Target, thiamine biosynthesis protein ThiS from Desulfobacteraceae: MIIVDGRDYPWREGMTVAELINKIDGRGHCAVVRLNDRTISRPHFESTLVPDHAKIFLLPMIAGG

Starting minibinder: GPPPLVPIYAGVKIDRGKGFELAVVEMRRPANRRLSDEEIAAAARRVVRRYLRRKGLPRVRFRIIAVGDEVSDLLPAFEKLLQ

Predicted complex (target, then binder):
């Protein structure tokens, strides 16, 4: 299990940050993820593995006109 | 034709009750027009004020804490606040 924005989520070996975000925020509003004590941006989402028991926070993107 | 639009970014700290929220503001500029940090921050404040008004939070305070050409330019400022 992992914790995403204070809520429990199932974990799978080999899960990437990109995979997790697609399940939680399919609209693509997430710009930055805090993964435990690391902060990563969108280009690294596909290459970053989520460890079991991770604590995750999603930082949204606000679109300007 | 007109030059293409490219993204530009700001980091914002939004006050919320006993804490704060962090977000990324995405804006656009013409590829051939550079903006100063102050110009980017001013544009970002307008975007955030509009966003907060739409959410029913017109009096919520916020500060622009970083600007850059890529989201990764904002990360040191976010990490400082997330200690």
């Amino acid at each position: 299990m992992i914790i995403v924005d204070g809520r429990d989520y199932p974990w799978r070996e080999g899960m990437t940050v990109a995979e997790l975000i697609n399940k939680i925020d399919g609209r693509g509003h997430c710009a930055v993820v805090r993964l435990n004590d690391r902060t990563i941006s969108r280009p690294h989402f596909e290459s970053t593995l989520v460890p079991d028991h991770a604590k995750i926070f999603l930082l949204p993107m606000i679109a300007g006109g | 034709g007109p030059p293409p639009l490219v993204p530009i970014y700001a980091g914002v700290k939004i006050d919320r009750g006993k804490g704060f929220e962090l977000a990324v503001v995405e804006m656009r500029r013409p590829a051939n027009r550079r903006l100063s940090d102050e110009e980017i921050a001013a544009a970002a404040r307008r975007v955030v004020r509009r966003y907060l008004r739409r959410k029913g939070l017109p009096r919520v305070r916020f500060r622009i804490i970083a600007v850059g050409d890529e989201v990764s330019d904002l990360l040191p400022a976010f990490e400082k606040l997330l200690q």

Every structure and binding outcome described here is computed rather than measured.

## Variant 1

Q: The binder's Val25 grazes the target's Ile62, and its Tyr51 rests against the same residue. What do V25Y and Y51F do together?

A: They are predicted to impair binding. No reliable bound arrangement emerges, so contacts offer no explanation, and neither substitution can be singled out. The starting design remains the current lead.

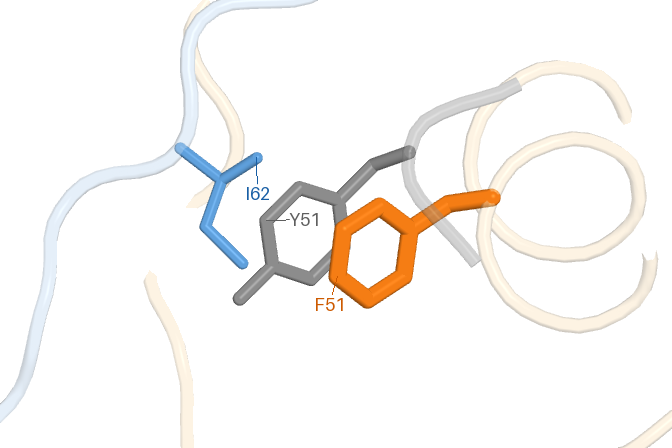
Y51F beside the target's Ile62, with the old side chain gray, the new one orange and target residues blue. In every panel, a dashed line is a polar contact in that particular model; a bond that most other predictions lack is treated as absent in the text.

## Variant 2

Q: The binder's Glu79, in the second helix, leans on the target's Thr39. What does E79D change?

A: Predicted affinity holds about steady. The shorter acid forms a salt bridge with the target's Arg34, perhaps just trading one contact for another. It is not kept.

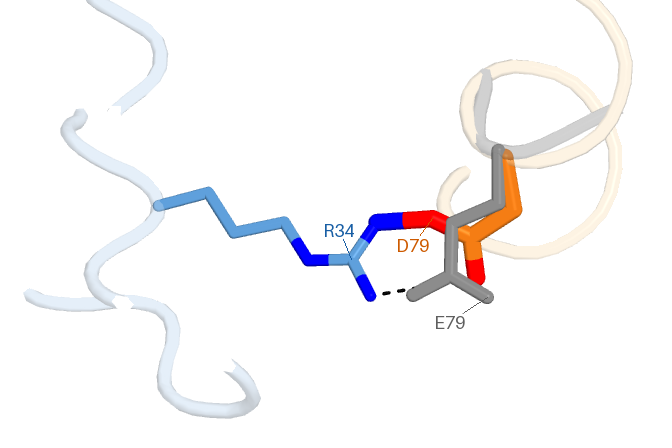
E79D and the target's Arg34, with the old binder overlaid on the new pose.

## Variant 3

Q: Leu82, in the binder's tail, lies against the target's Arg34 and hydrogen-bonds to it through the backbone. How does L82R fare?

A: It is predicted to improve binding and becomes the current lead. Arg82 only brushes Arg34, but the backbones of binder Phe78 and Leu81 now bond to that residue, and binder Glu79 bonds to the target's Thr39 backbone. The gain probably comes from this resettling of neighbors.

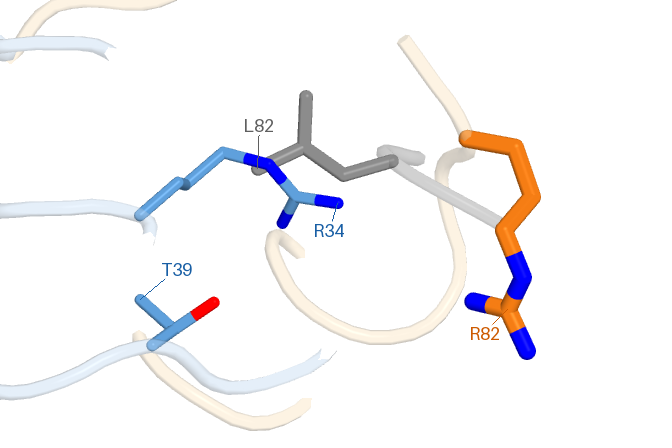
L82R with the target's Arg34 and Thr39.

## Variant 4

Q: Binder Leu22 contacts target Leu59, and binder Val47 contacts target Gly64. What follows from L22M with V47A?

A: Predicted affinity decreases sharply. Both contacts survive, yet binder Phe78 and Leu81 lose their backbone bonds to target Arg34, which gains a salt bridge with binder Glu79. Altered packing may unsettle the helix end, though either substitution could be responsible.

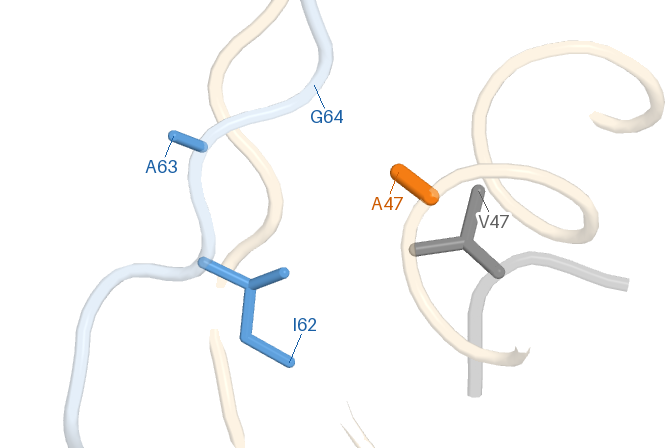
V47A near the target's Ile62, Ala63 and Gly64.

## Variant 5

Q: Arg63, in the binder's third strand, has no lasting contact with the target. Does R63K matter?

A: Predicted binding is essentially unchanged. Lysine keeps the charge and likewise stays off the target, so the current lead stands.

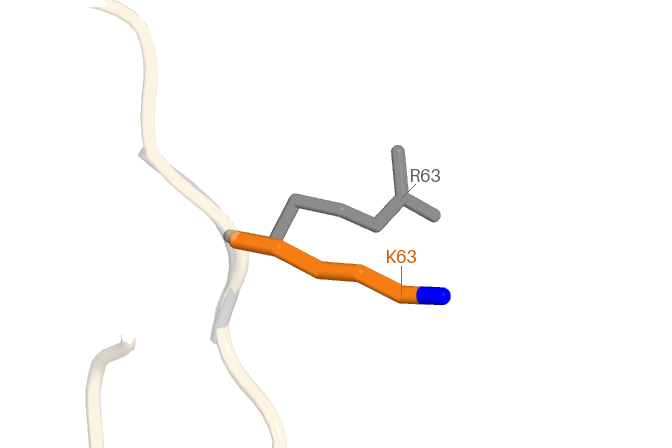
R63K, with no target residue near enough to draw.

## Variant 6

Q: The backbone of binder Leu81 hydrogen-bonds to target Arg34. What happens with L81E?

A: It is predicted to diminish binding greatly. Glu81 makes no stable contact, the binder shifts, and its Phe78 also lets go of Arg34. Leucine may help hold the tail in shape, a job poorly suited to a charged group.

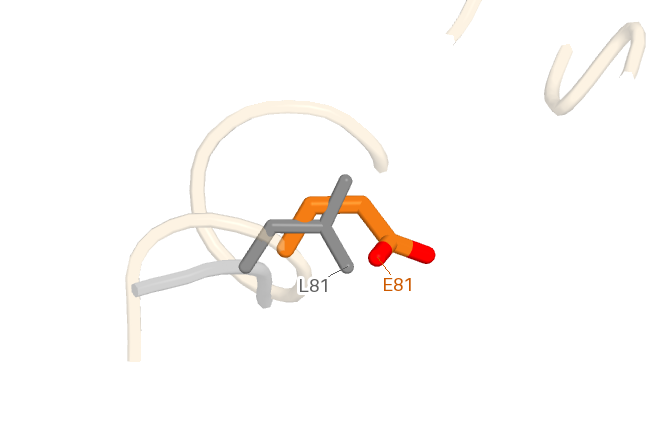
L81E, with the old binder overlaid on the new pose and no target residue near enough to draw.

## Variant 7

Q: Arg28, in the binder's second strand, makes no persistent target contact. What about R28K?

A: Predicted affinity stays about level, and the substitution is not adopted. Lys28 also stays clear of the target, presumably leaving the interface undisturbed.

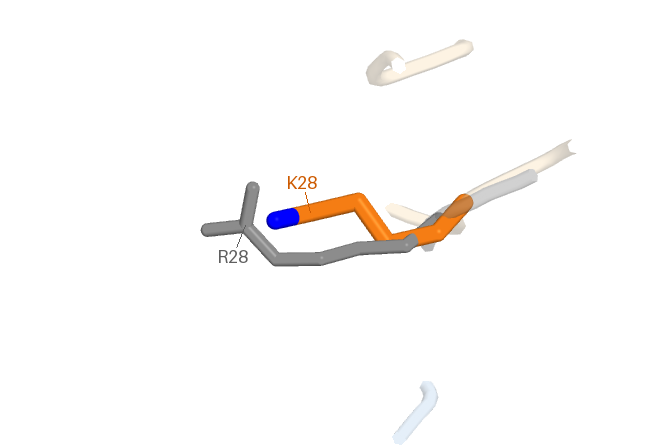
R28K, with no target residue within drawing range.

## Variant 8

Q: With Arg82 in place, binder Glu79 touches target Thr39 and bonds to its backbone. What does E79D do now?

A: Predicted affinity increases, making this the current lead. Asp79 keeps the backbone bond and adds another to Thr39, while binder Leu22 reaches target Arg34 and binder Val24 moves from target Ala31 to Val32. Since E79D was neutral earlier, its benefit appears to depend on the arrangement that L82R produces.

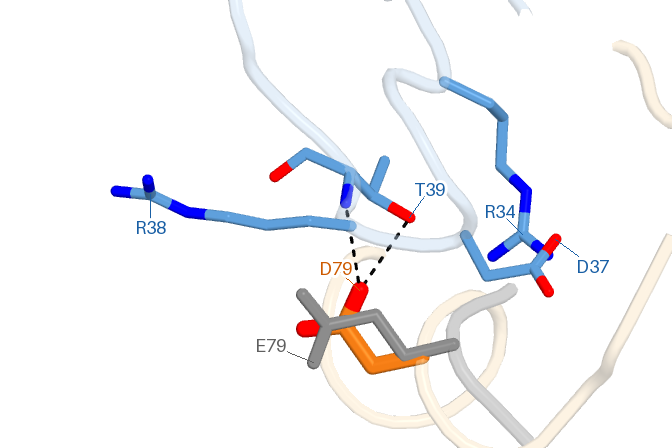
E79D among the target's Arg34, Asp37, Arg38 and Thr39.

## Variant 9

Q: Binder Phe78 sits against the target's Thr39 and Leu59, and its backbone bonds to Arg34. What is the effect of F78L?

A: A large drop in affinity is predicted. Leu78 hardly reaches Leu59, and binder Leu22 and Val24 lose packing too. The ring likely fills a space that supports both helix and strand.

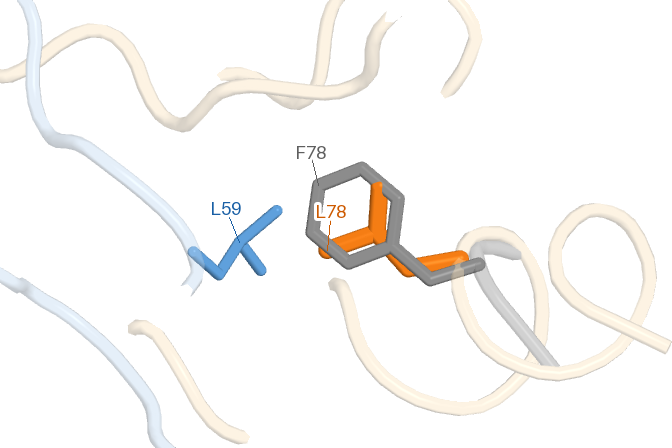
F78L and the target's Leu59, with the old binder overlaid on the new pose.

## Variant 10

Q: Tyr9, in the binder's first strand, just skims target Met61. What does Y9F do?

A: Little changes in predicted binding. Phe9 has no regular target contact, suggesting that the hydroxyl contributes little. The current lead is retained.

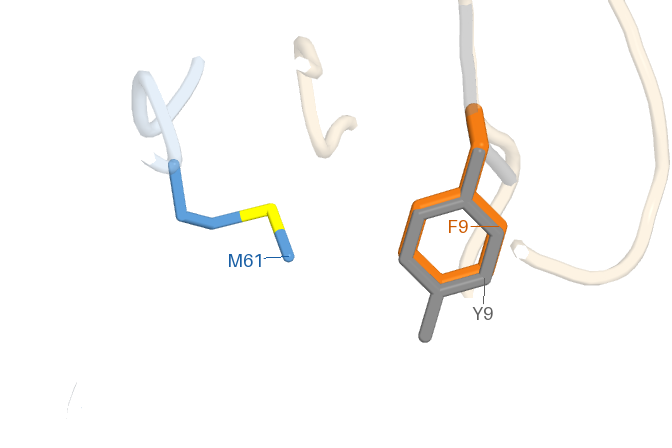
Y9F near the target's Met61.

## Variant 11

Q: How does F78Y affect the binder ring that lies on target Thr39 and Leu59?

A: It is predicted to impair binding severely. Tyr78 loses steady contact, binder Asp79 releases the Thr39 backbone, and binder Arg82 ends up near the like-charged target Arg34. The snug, largely nonpolar site probably cannot accommodate a hydroxyl.

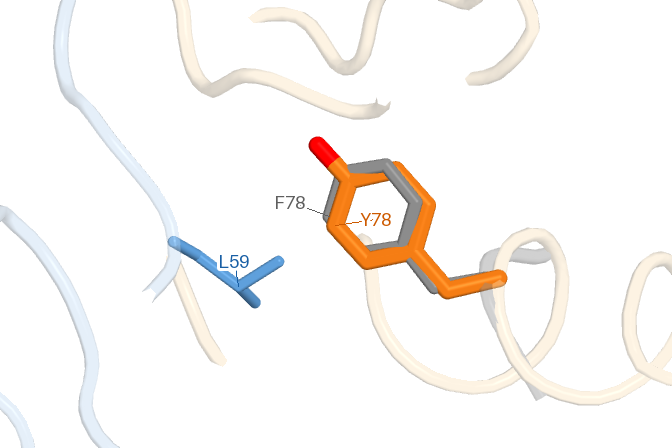
F78Y and the target's Leu59, with the old binder overlaid on the new pose.

## Variant 12

Q: Binder Val24 nestles against target Val32 and Met61 and pairs its backbone with Pro60 and Ile62. What comes of V24T?

A: Predicted affinity decreases. Thr24 keeps those contacts and even adds a hydrogen bond to the Pro60 backbone. That bond may not repay the cost of burying a polar group among greasy side chains.

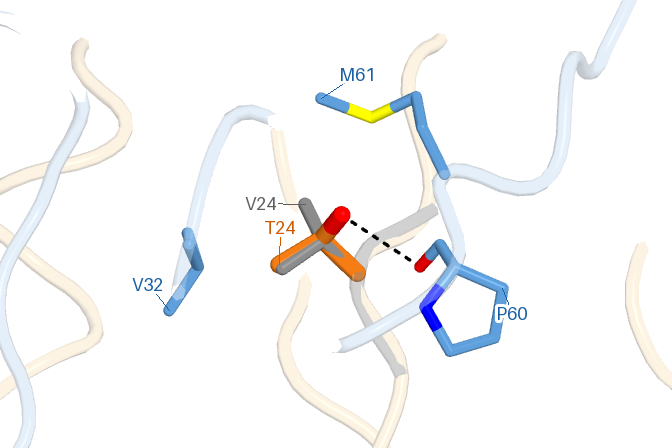
V24T with the target's Val32, Pro60 and Met61.

## Variant 13

Q: Binder Phe78 covers target Thr39 and Leu59, while binder Asp79 hydrogen-bonds to Thr39. How do F78L and D79S combine?

A: The pair is predicted to diminish binding, though less drastically than F78L alone. Leu78 now contacts target Val32 and Leu59, and Ser79 bonds to Thr39 but not to its backbone. The small serine may let the helix reseat, partly offsetting the missing ring.

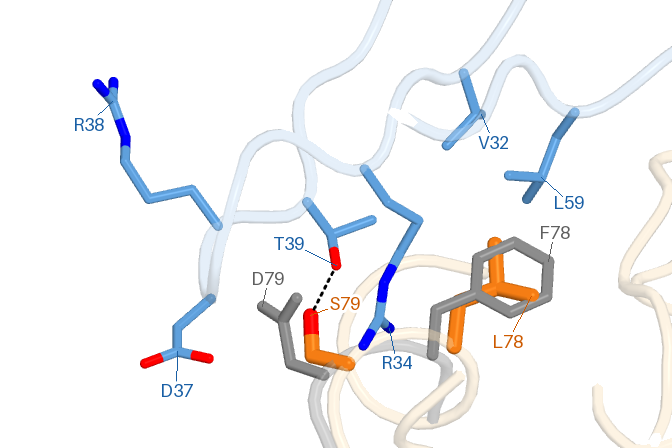
F78L and D79S among the target's Val32, Arg34, Asp37, Arg38, Thr39 and Leu59.

## Variant 14

Q: Binder Leu81 meets target Arg34 through its backbone. What does the uncharged substitution L81N do?

A: Predicted affinity falls steeply. Asn81 retains that bond, but binder Gln83 loses its bonds to target Arg34 and Asp37. Together with L81E, this suggests that the tail needs a nonpolar side chain here to stay positioned.

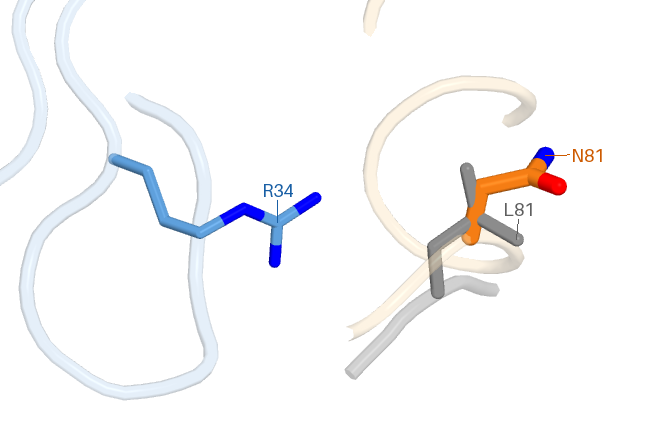
L81N beside the target's Arg34.

## Variant 15

Q: Binder Val25 lightly touches target Ile62, and binder Leu81 bonds to target Arg34. What results from V25Y with L81Q?

A: They are predicted to impair binding heavily. Tyr25 only grazes target Ile62 and Gly64, and Gln81 loses stable contact. This fits the other polar replacements of Leu81, but V25Y may contribute too.

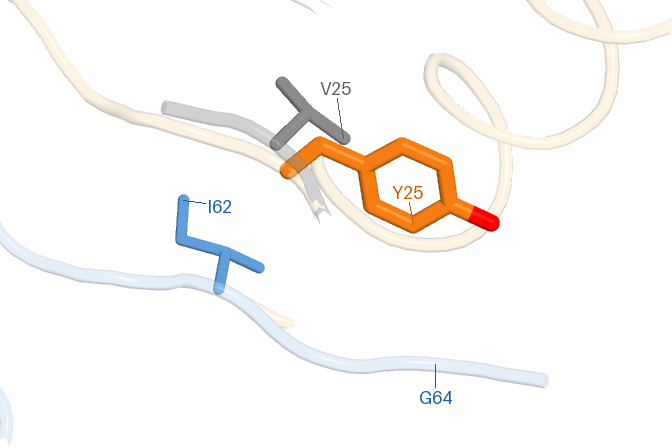
V25Y near the target's Ile62 and Gly64.

## Variant 16

Q: In the binder's second helix, Val71 brushes target Val32, Ser41 and Met61, and Leu75 rests on target Thr39. What do V71I and L75H bring?

A: Together they are predicted to boost binding, giving a new current lead. Ile71 settles against Val32, His75 stays on Thr39, and binder Asp79 gains a salt bridge with target Arg34. Isoleucine's extra carbon may fill a gap, and histidine may suit the polar threonine, but their contributions cannot be separated.

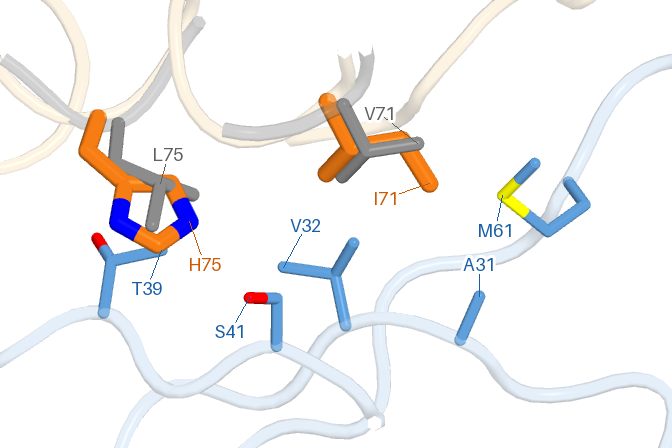
L75H and V71I with the target's Ala31, Val32, Thr39, Ser41 and Met61.

## Variant 17

Q: Binder Glu26 pairs its backbone with target Ile62 and Gly64, while binder Asp79 engages target Arg34 and Thr39. What do E26V and D79L do?

A: Predicted affinity decreases markedly. Val26 preserves the pairing and touches target Met61 and Ala63. Leu79 lies against target Arg38 and Thr39 but cannot make the acid's salt bridge or hydrogen bonds. That loss is a plausible cause, although neither substitution is tested alone.

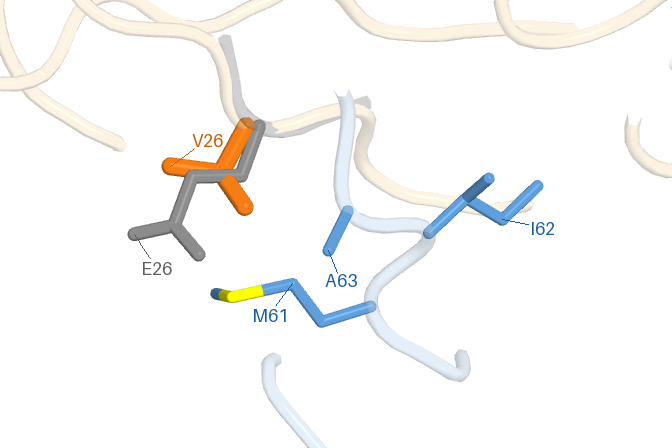
E26V with the target's Met61, Ile62 and Ala63.

## What the target wants

The best design is variant 16, which carries V71I, L75H, E79D and L82R and is predicted to bind far better than the start.

Its sequence: GPPPLVPIYAGVKIDRGKGFELAVVEMRRPANRRLSDEEIAAAARRVVRRYLRRKGLPRVRFRIIAVGDEISDLHPAFDKLRQ

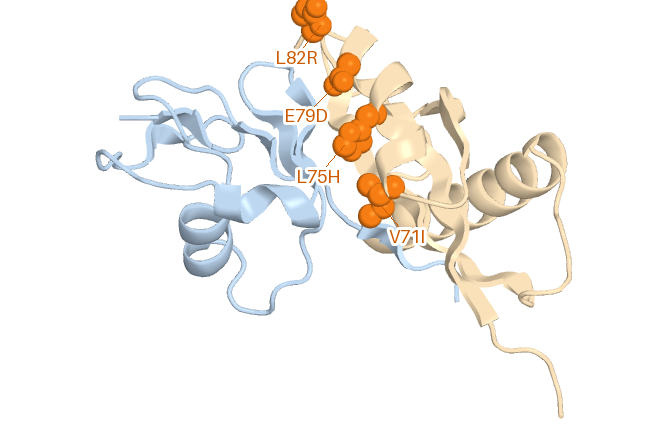
The final complex, with the target pale blue, the binder pale orange and side chains that differ from the start as orange spheres.

The predictions favor a binder strand whose residues 24 and 26 pair with the target's backbone between Pro60 and Gly64. Nonpolar Leu22, Ala23 and Val24 line that strand, and the binder's Val47, Arg50 and Tyr51 cover the target's tail.

On the binder's second helix, they favor Ile71 with His75, against target Val32 and Thr39, and phenylalanine at 78, over target Leu59. A short acid at 79 suits target Arg34 and Thr39. In the binder's tail, Leu81 and Arg82 appear to support the hydrogen bonds around target Arg34.

Conservative changes at binder positions 9, 28 and 63 make little predicted difference. The predictions argue against polar side chains at 24 or 81 and against shrinking or hydroxylating Phe78, even where a new hydrogen bond or salt bridge appears in exchange.